The target is an mRNA interferase from Poribacteria bacterium: MSPKIPNPRRGEVWDINFDPTIGTEIKKTRPAVVLNINSIRHLKIRLVAPITSWNNQYSNKIWVVEIKPDAANGLSHVSGVDTMQMKGVDTTRFLNKRGRLKATDMDEINAAIVAIIDFV

The starting binder is a nanobody, numbered sequentially along its chain: QVQLVESGGGLVQAGGSLRLSCAASGAAISRLNITWFRQAPGKEREFVAAVFTDDGSTTYLPSVKGRFTISRDNAKNTVYLQMSSLKPEDTAVYYCGGWREGDSGYGDLEAYWGQGTQVTVSS

Predicted starting complex, target first:
Amino acid sequence: MSPKIPNPRRGEVWDINFDPTIGTEIKKTRPAVVLNINSIRHLKIRLVAPITSWNNQYSNKIWVVEIKPDAANGLSHVSGVDTMQMKGVDTTRFLNKRGRLKATDMDEINAAIVAIIDFV
Amino acid sequence: QVQLVESGGGLVQAGGSLRLSCAASGAAISRLNITWFRQAPGKEREFVAAVFTDDGSTTYLPSVKGRFTISRDNAKNTVYLQMSSLKPEDTAVYYCGGWREGDSGYGDLEAYWGQGTQVTVSS
């Protein structure tokens, strides 16, 4: 019997298998945050951004959002949400729920996305 | 105020079992998402297991899956972490964290930490 198919909600942090990939695309199993609105969760795809360990080089990159670990988000250390690696993934790529980002973190991620897509 | 208190840690031989408790006061455990973390000396804090209120789902660190079980007892206002087949690498301070959406309802999350309980697994 196959496991239950995940139905991730916006703002949730999950371990996601990104493989296989090509070039500079995000690889391996990594935590990621769900970005899409909840009203389309009937779809088998989710828009996600991967979460990586924070590096001080990221402080000058408008597309990387700093996230401090807390009990709600399930992260182990200061991390960065890489909105340039945002992608649609099938729900079967979702492995383990870790938690959820707070609203202020989601607001910063929205701002980063808006900036990199030149929204007017 | 919401408080979380861990208990049940101790010294155990490899292959043994322990049950950790995360008892809540000031809020019903049924309304809290509970996550266990652990931190070994010189290592970063590590996600271990979680139980979520929206669907009752559970998540486990891959290295403990099948050995650890998280469960909720609403009557005792407590979440348990049953640990079996313990290994020396499971030695750490274990913390429970709790979180829920705040009363404002605007996605402002309230988060709480326990003090931690030591688990030591000898060879």

All structures and binding outcomes here are computational estimates, and none has been measured.

Would you expect G97→D, in the binder's CDR3, to loosen its predicted hold on the target? Yes, the hold loosens sharply, and the starting design remains the running best. Binder G97 only grazes the target's A71, and with aspartate there no reliable pose emerges. A charged side chain may be hard to fit where glycine has none.

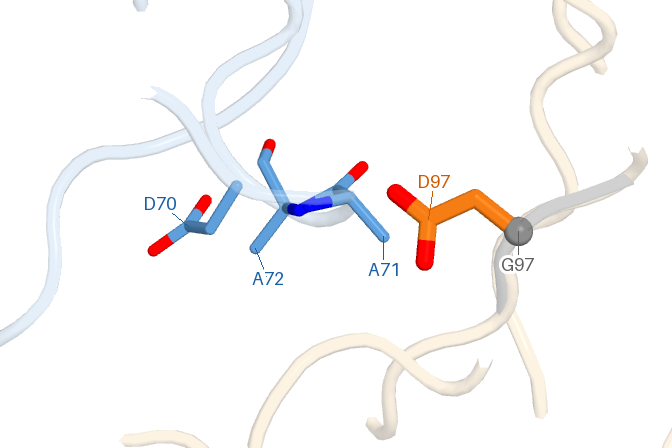
G97→D is laid onto the earlier pose near target D70, A71 and A72, with the old side chain gray, the new one orange and target residues blue. Throughout, dashed lines are the polar contacts of just the one model drawn; the description keeps to bonds found in a majority of the models.

Does T59→L, in CDR2, sacrifice predicted binding strength? Yes, a great deal, and the edit is dropped. Binder T59 rests against the target's N96 and K97 and hydrogen-bonds to the K97 backbone. Leucine's side chain cannot make that bond, which may be why the variant finds no convincing placement.

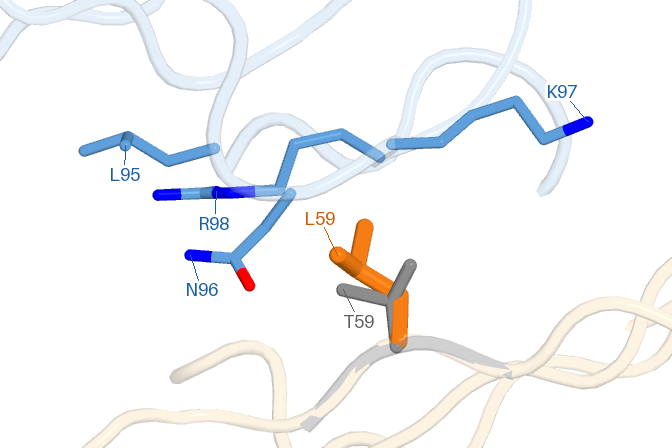
T59→L is laid onto the earlier pose beside target N96, K97 and R98.

Would T59→L together with Y112→R strengthen the modelled grip? No, the grip is far weaker, and neither edit is kept. Binder Y112, in CDR3, only brushes the target's A71. The pose is again uncertain, and since the leucine alone has that effect, this round says little about the arginine.

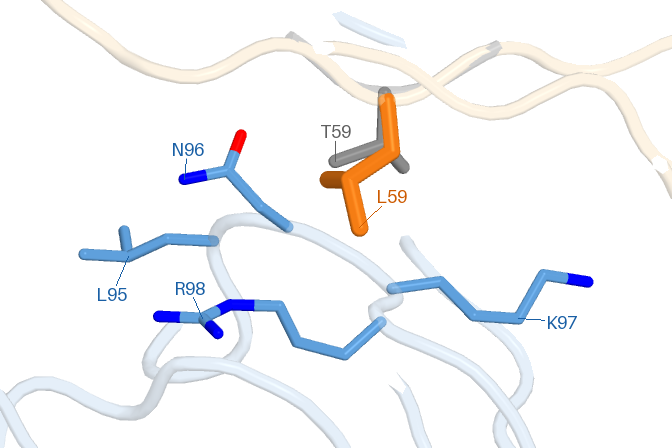
T59→L is overlaid on the earlier pose near target N96, K97 and R98.

Would a variant with G107→Q and L109→V, both in CDR3, be expected to outcompete the running best? No, plausibly it would lose by a wide margin. Binder G107 shares a backbone hydrogen bond with the target's helix residue A103, while L109 lies against target R100 and K102. The variant has no dependable pose. Glutamine may constrain the loop, or the shorter valine may fall short of its neighbours, but the two effects cannot be separated.

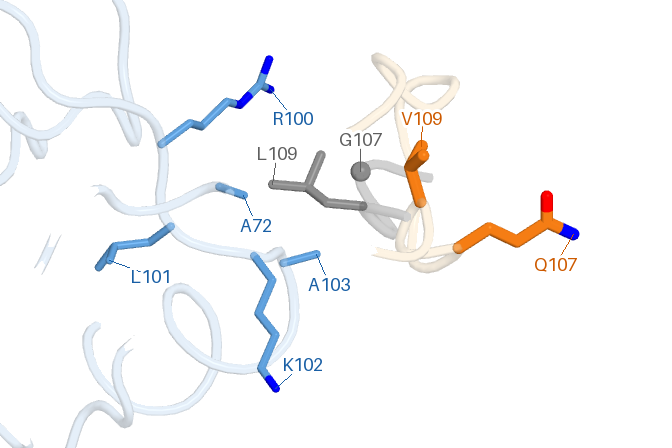
G107→Q and L109→V are shown with target A72, R100, K102 and A103.

Would you expect D55→H with G97→D to loosen the predicted hold? Yes, severely, with no trustworthy pose, so both are discarded. Binder D55, in CDR2, forms a salt bridge with the target's K97, which histidine is unlikely to reproduce. However, G97→D is damaging enough alone to account for the result.

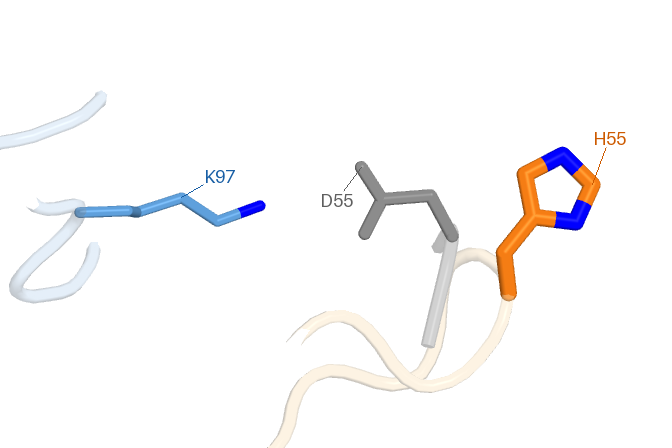
D55→H is laid onto the earlier pose next to target K97.

Does W99→L, in CDR3, sacrifice computed binding strength? Yes, heavily, and the tryptophan stays. Binder W99 spans two parts of the target, the loop residues A71 and A72 and the strand residues G99 and R100. The leucine variant cannot be placed reliably, perhaps because this smaller side chain cannot cover both.

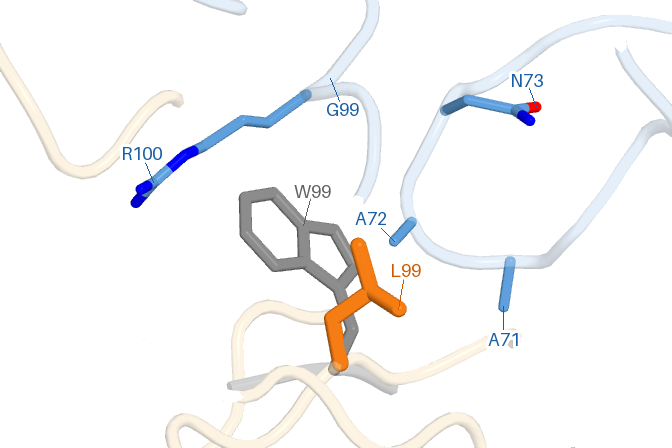
W99→L is laid onto the earlier pose among target A71, A72, G99 and R100.

Would W99→F strengthen the predicted grip? No, it weakens the grip greatly and is also set aside. Phenylalanine keeps an aromatic ring, yet no convincing pose results. The target's small alanines and glycine seem to leave room that calls for tryptophan's broad double ring.

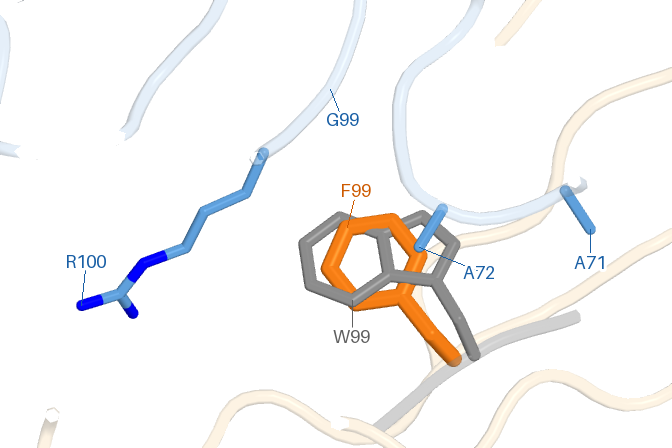
W99→F is shown with target A71, A72, G99 and R100.

Would the A111→T variant be expected to outcompete the running best? Yes, plausibly it would, and it becomes the new running best. Binder A111, in CDR3, hardly reaches the target's A71, whereas threonine sits against both A71 and A72. The modestly larger side chain probably fills spare room beside this loop.

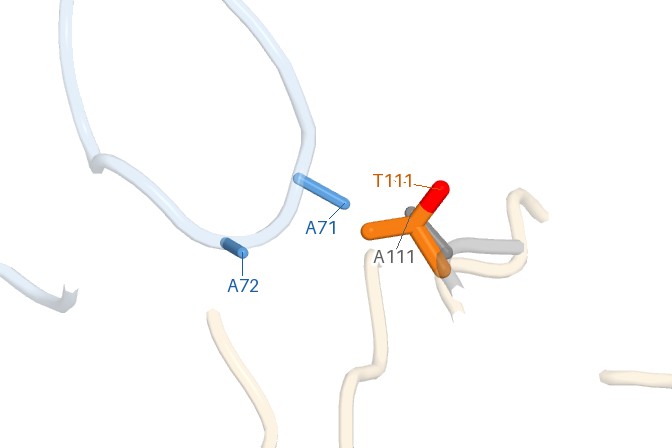
A111→T is shown beside target A71 and A72.

Would you expect T58→K with T59→H, both in CDR2, to loosen the modelled hold? Yes, drastically, and the pair is dropped. Binder T58 has no consistent contact with the target, while T59 supplies the hydrogen bond to the target's K97 backbone. No reliable pose remains. An added lysine may be unwelcome near the target's positively charged K97 and R98, but this round alone cannot say which edit is responsible.

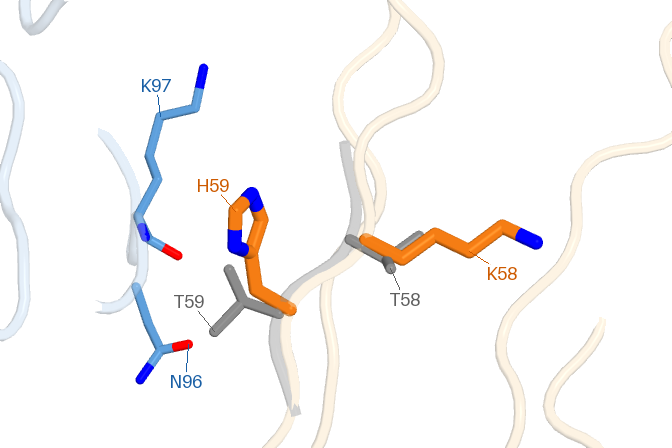
T58→K and T59→H are laid onto the earlier pose near target N96 and K97.

Does T59→H with L109→I sacrifice predicted binding strength? No, strength improves, and both edits join A111→T in the running best. Binder H59 keeps the contacts with target N96 and K97, including the hydrogen bond, and also reaches W14. Histidine can combine polar bonding with a flat ring for packing, which seems to suit this strand surface. Binder I109 retains target R100 and K102 and adds A72, and the backbone of binder Y60 gains a hydrogen bond to target N96. Neither edit can claim the gain alone, but histidine's acceptance here casts suspicion on T58→K in the previous round.

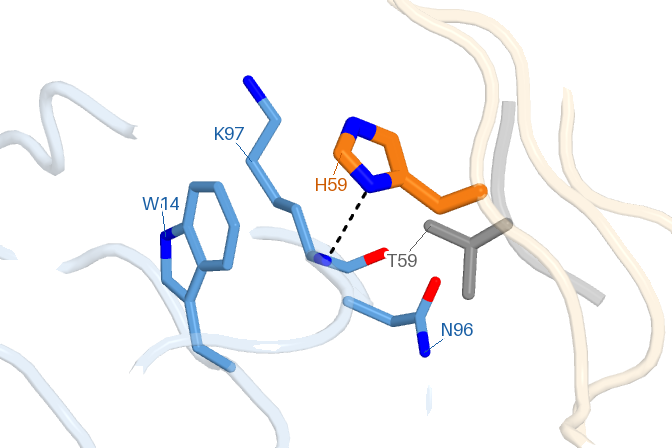
T59→H is shown with target W14, N96 and K97.

Would W99→N strengthen the computed grip? No, the grip is much weaker, and the edit is rejected. In the running best, binder W99 covers the target's A72, G99 and R100. Small, polar asparagine yields no dependable pose, again suggesting a need for a large packing surface.

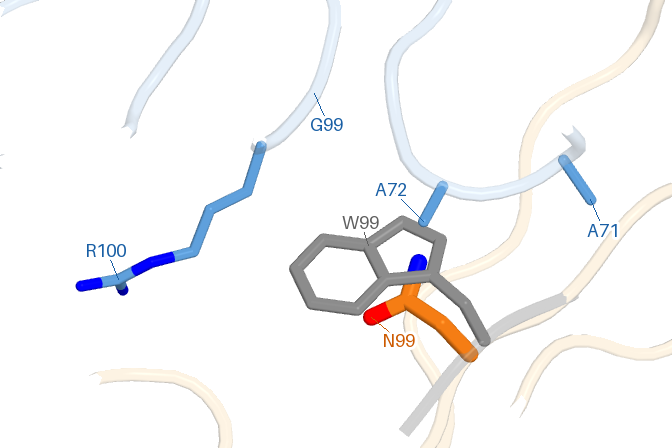
W99→N is shown with target A71, A72, G99 and R100.

Would a variant with F52→Q and D54→E, both in CDR2, be expected to outcompete the running best? No, plausibly it would lose badly. Binder F52 lies along the target's K97, R98 and G99. Binder D54 forms a salt bridge with target K97 but also sits near the like-charged E12. The variant's placement is uncertain. Losing the ring could be responsible, as could a longer acid reaching toward E12.

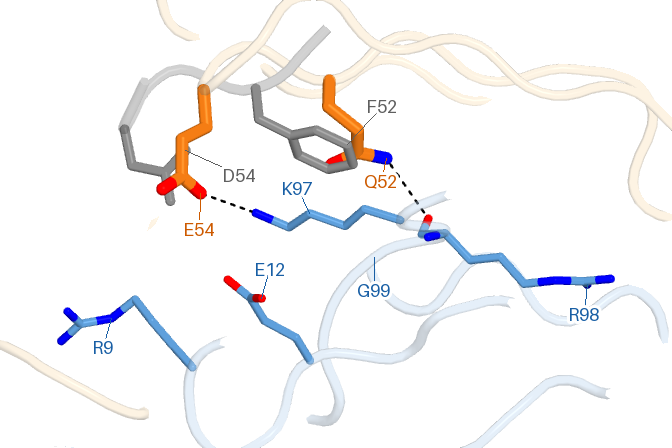
F52→Q and D54→E are shown with target R9, E12, K97, R98 and G99.

Would you expect F52→L to loosen the predicted hold? Yes, by a lot, so phenylalanine stays. Leucine still touches the target's K97 but loses R98 and G99. CDR3 is affected too: binder G107 loses its hydrogen bond with target A103 and binder I109 leaves target K102, although binder W99 picks up target A71. A greasy side chain is evidently not enough, and the flat ring may help seat the whole binder along the strand.

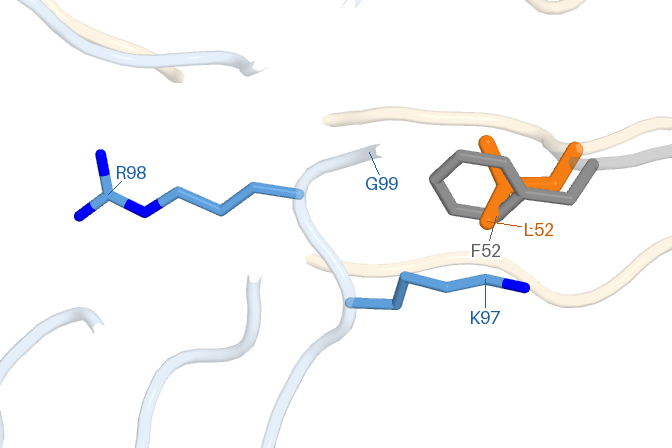
F52→L is shown against target K97, R98 and G99.

Does G98→Q with G107→R, both in CDR3, sacrifice modelled binding strength? Yes, a large amount, and neither is carried forward. Binder G98 just skims the target's A71, and G107 makes the backbone bond to target A103. With both glycines replaced, no credible pose appears. Crowding, a stiffer loop or extra positive charge near the target's R100 could each contribute.

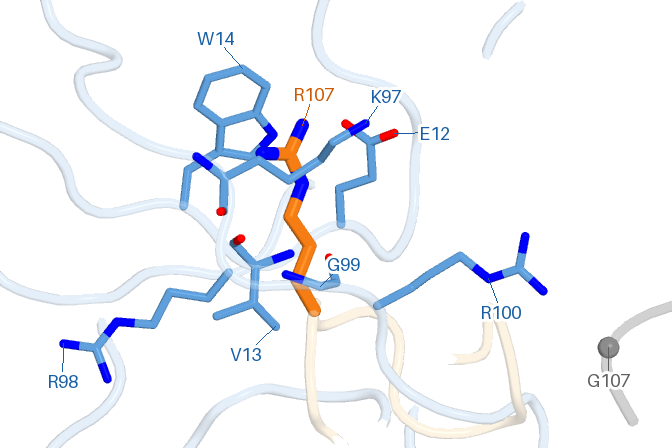
G107→R is laid onto the earlier pose near target E12, W14, K97, R98 and R100.

Would H59→V with W99→V strengthen the predicted grip? No, it weakens the grip severely, and both are dropped. The variant gives up the binder's histidine, with its bond to the target's K97 backbone, and the tryptophan covering target A72, G99 and R100. It has no reliable pose, and earlier rounds suggest that either loss might suffice.

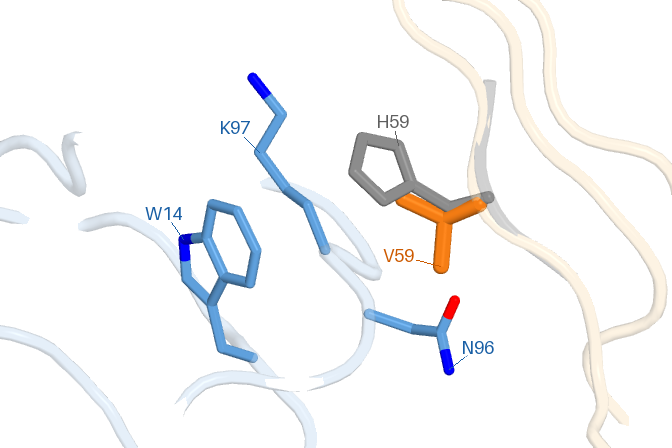
H59→V is laid onto the earlier pose beside target W14, N96 and K97.

Would a variant with D103→R and Y106→N, both in CDR3, be expected to outcompete the running best? Yes, plausibly it would, and it takes over as the running best. Binder position 103 makes no lasting target contact before or after, and position 106 trades a faint touch on target R100 for one on A103. Binder E101 now packs against target R100, but binder G107 loses its bond to target A103 and binder T111 loses target A72. These contacts do not clearly explain the gain, and neither edit is tested alone.

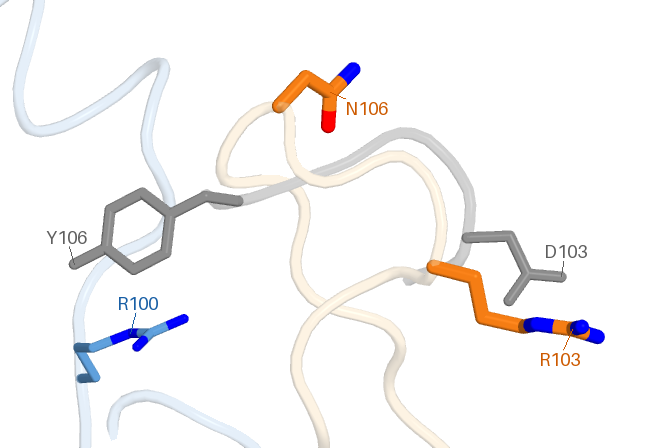
D103→R and Y106→N are shown near target R100.

Would you expect D55→G to loosen the computed hold? Yes, greatly, and the aspartate is retained. By now binder D55 only grazes the target's K97, yet the glycine variant has no convincing pose. So faint a contact hardly explains this; the aspartate may support the shape of CDR2 or attract the lysine from a distance.

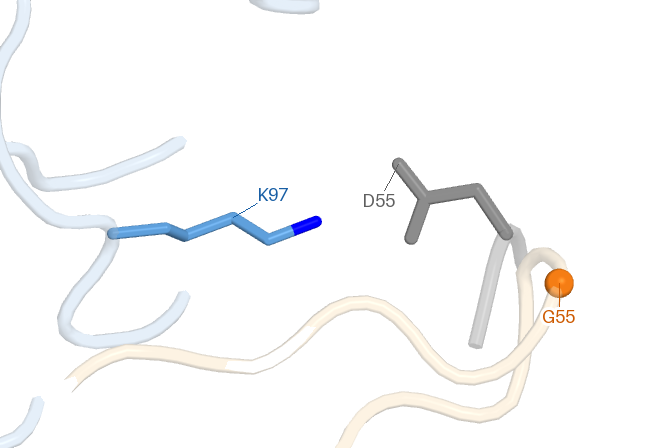
D55→G is laid onto the earlier pose near target K97.

Does F52→D with G97→W sacrifice predicted binding strength? Yes, substantially, and the running best stands. One edit removes the binder's ring from target K97, R98 and G99, and the other puts great bulk where the binder's glycine just meets target A71. No dependable pose results, and either change could be the cause.

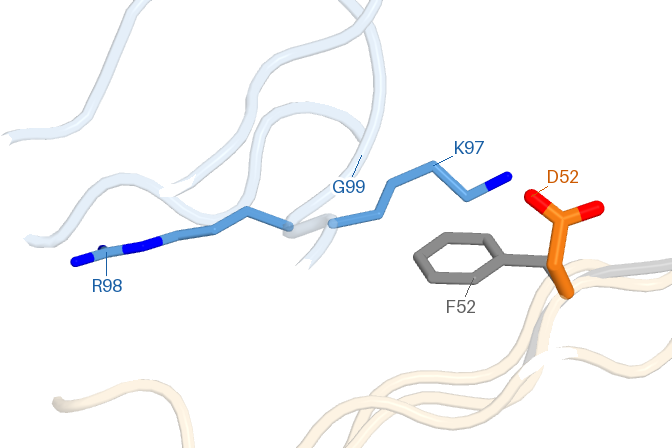
F52→D is laid onto the earlier pose against target K97, R98 and G99.

The best design overall carries T59→H, D103→R, Y106→N, L109→I and A111→T, and it is predicted to bind far better than the start, with a confidently modelled interface: QVQLVESGGGLVQAGGSLRLSCAASGAAISRLNITWFRQAPGKEREFVAAVFTDDGSTHYLPSVKGRFTISRDNAKNTVYLQMSSLKPEDTAVYYCGGWREGRSGNGDIETYWGQGTQVTVSS

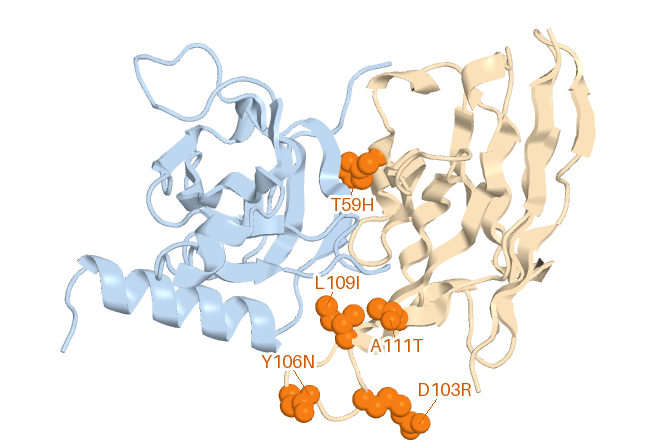
The final complex shows the target in pale blue and the binder in pale orange, with side chains that differ from the start as orange spheres.

The predictions favor a binder that covers both the target's strand from N96 to R100 and its loop around A71 and A72. Two aromatic binder residues appear central: F52 along target K97 to G99, and W99 across target A72, G99 and R100. At binder position 59, the favored side chain can hydrogen-bond to the target's K97 backbone, and histidine also reaches target W14. The binder's acidic D54 and E101 pair with target K97 and R100, respectively, and D55 is worth keeping nearby.

Around that core, the predictions favor modest, branched side chains, with binder I109 against target A72, R100 and K102, and binder T111 against target A71. The binder's framework completes the surface: F37 and W113 meet target A71, F47 meets target R98, and E44 and the R45 backbone hydrogen-bond to target H77 and S76, respectively.

The changes to avoid are smaller replacements for the binder's F52 or W99, a purely greasy side chain at its position 59, and aspartate at its position 97. Replacing the binder's G98 or G107, or adding lysine at its position 58, also looks risky, though those edits appear only in pairs.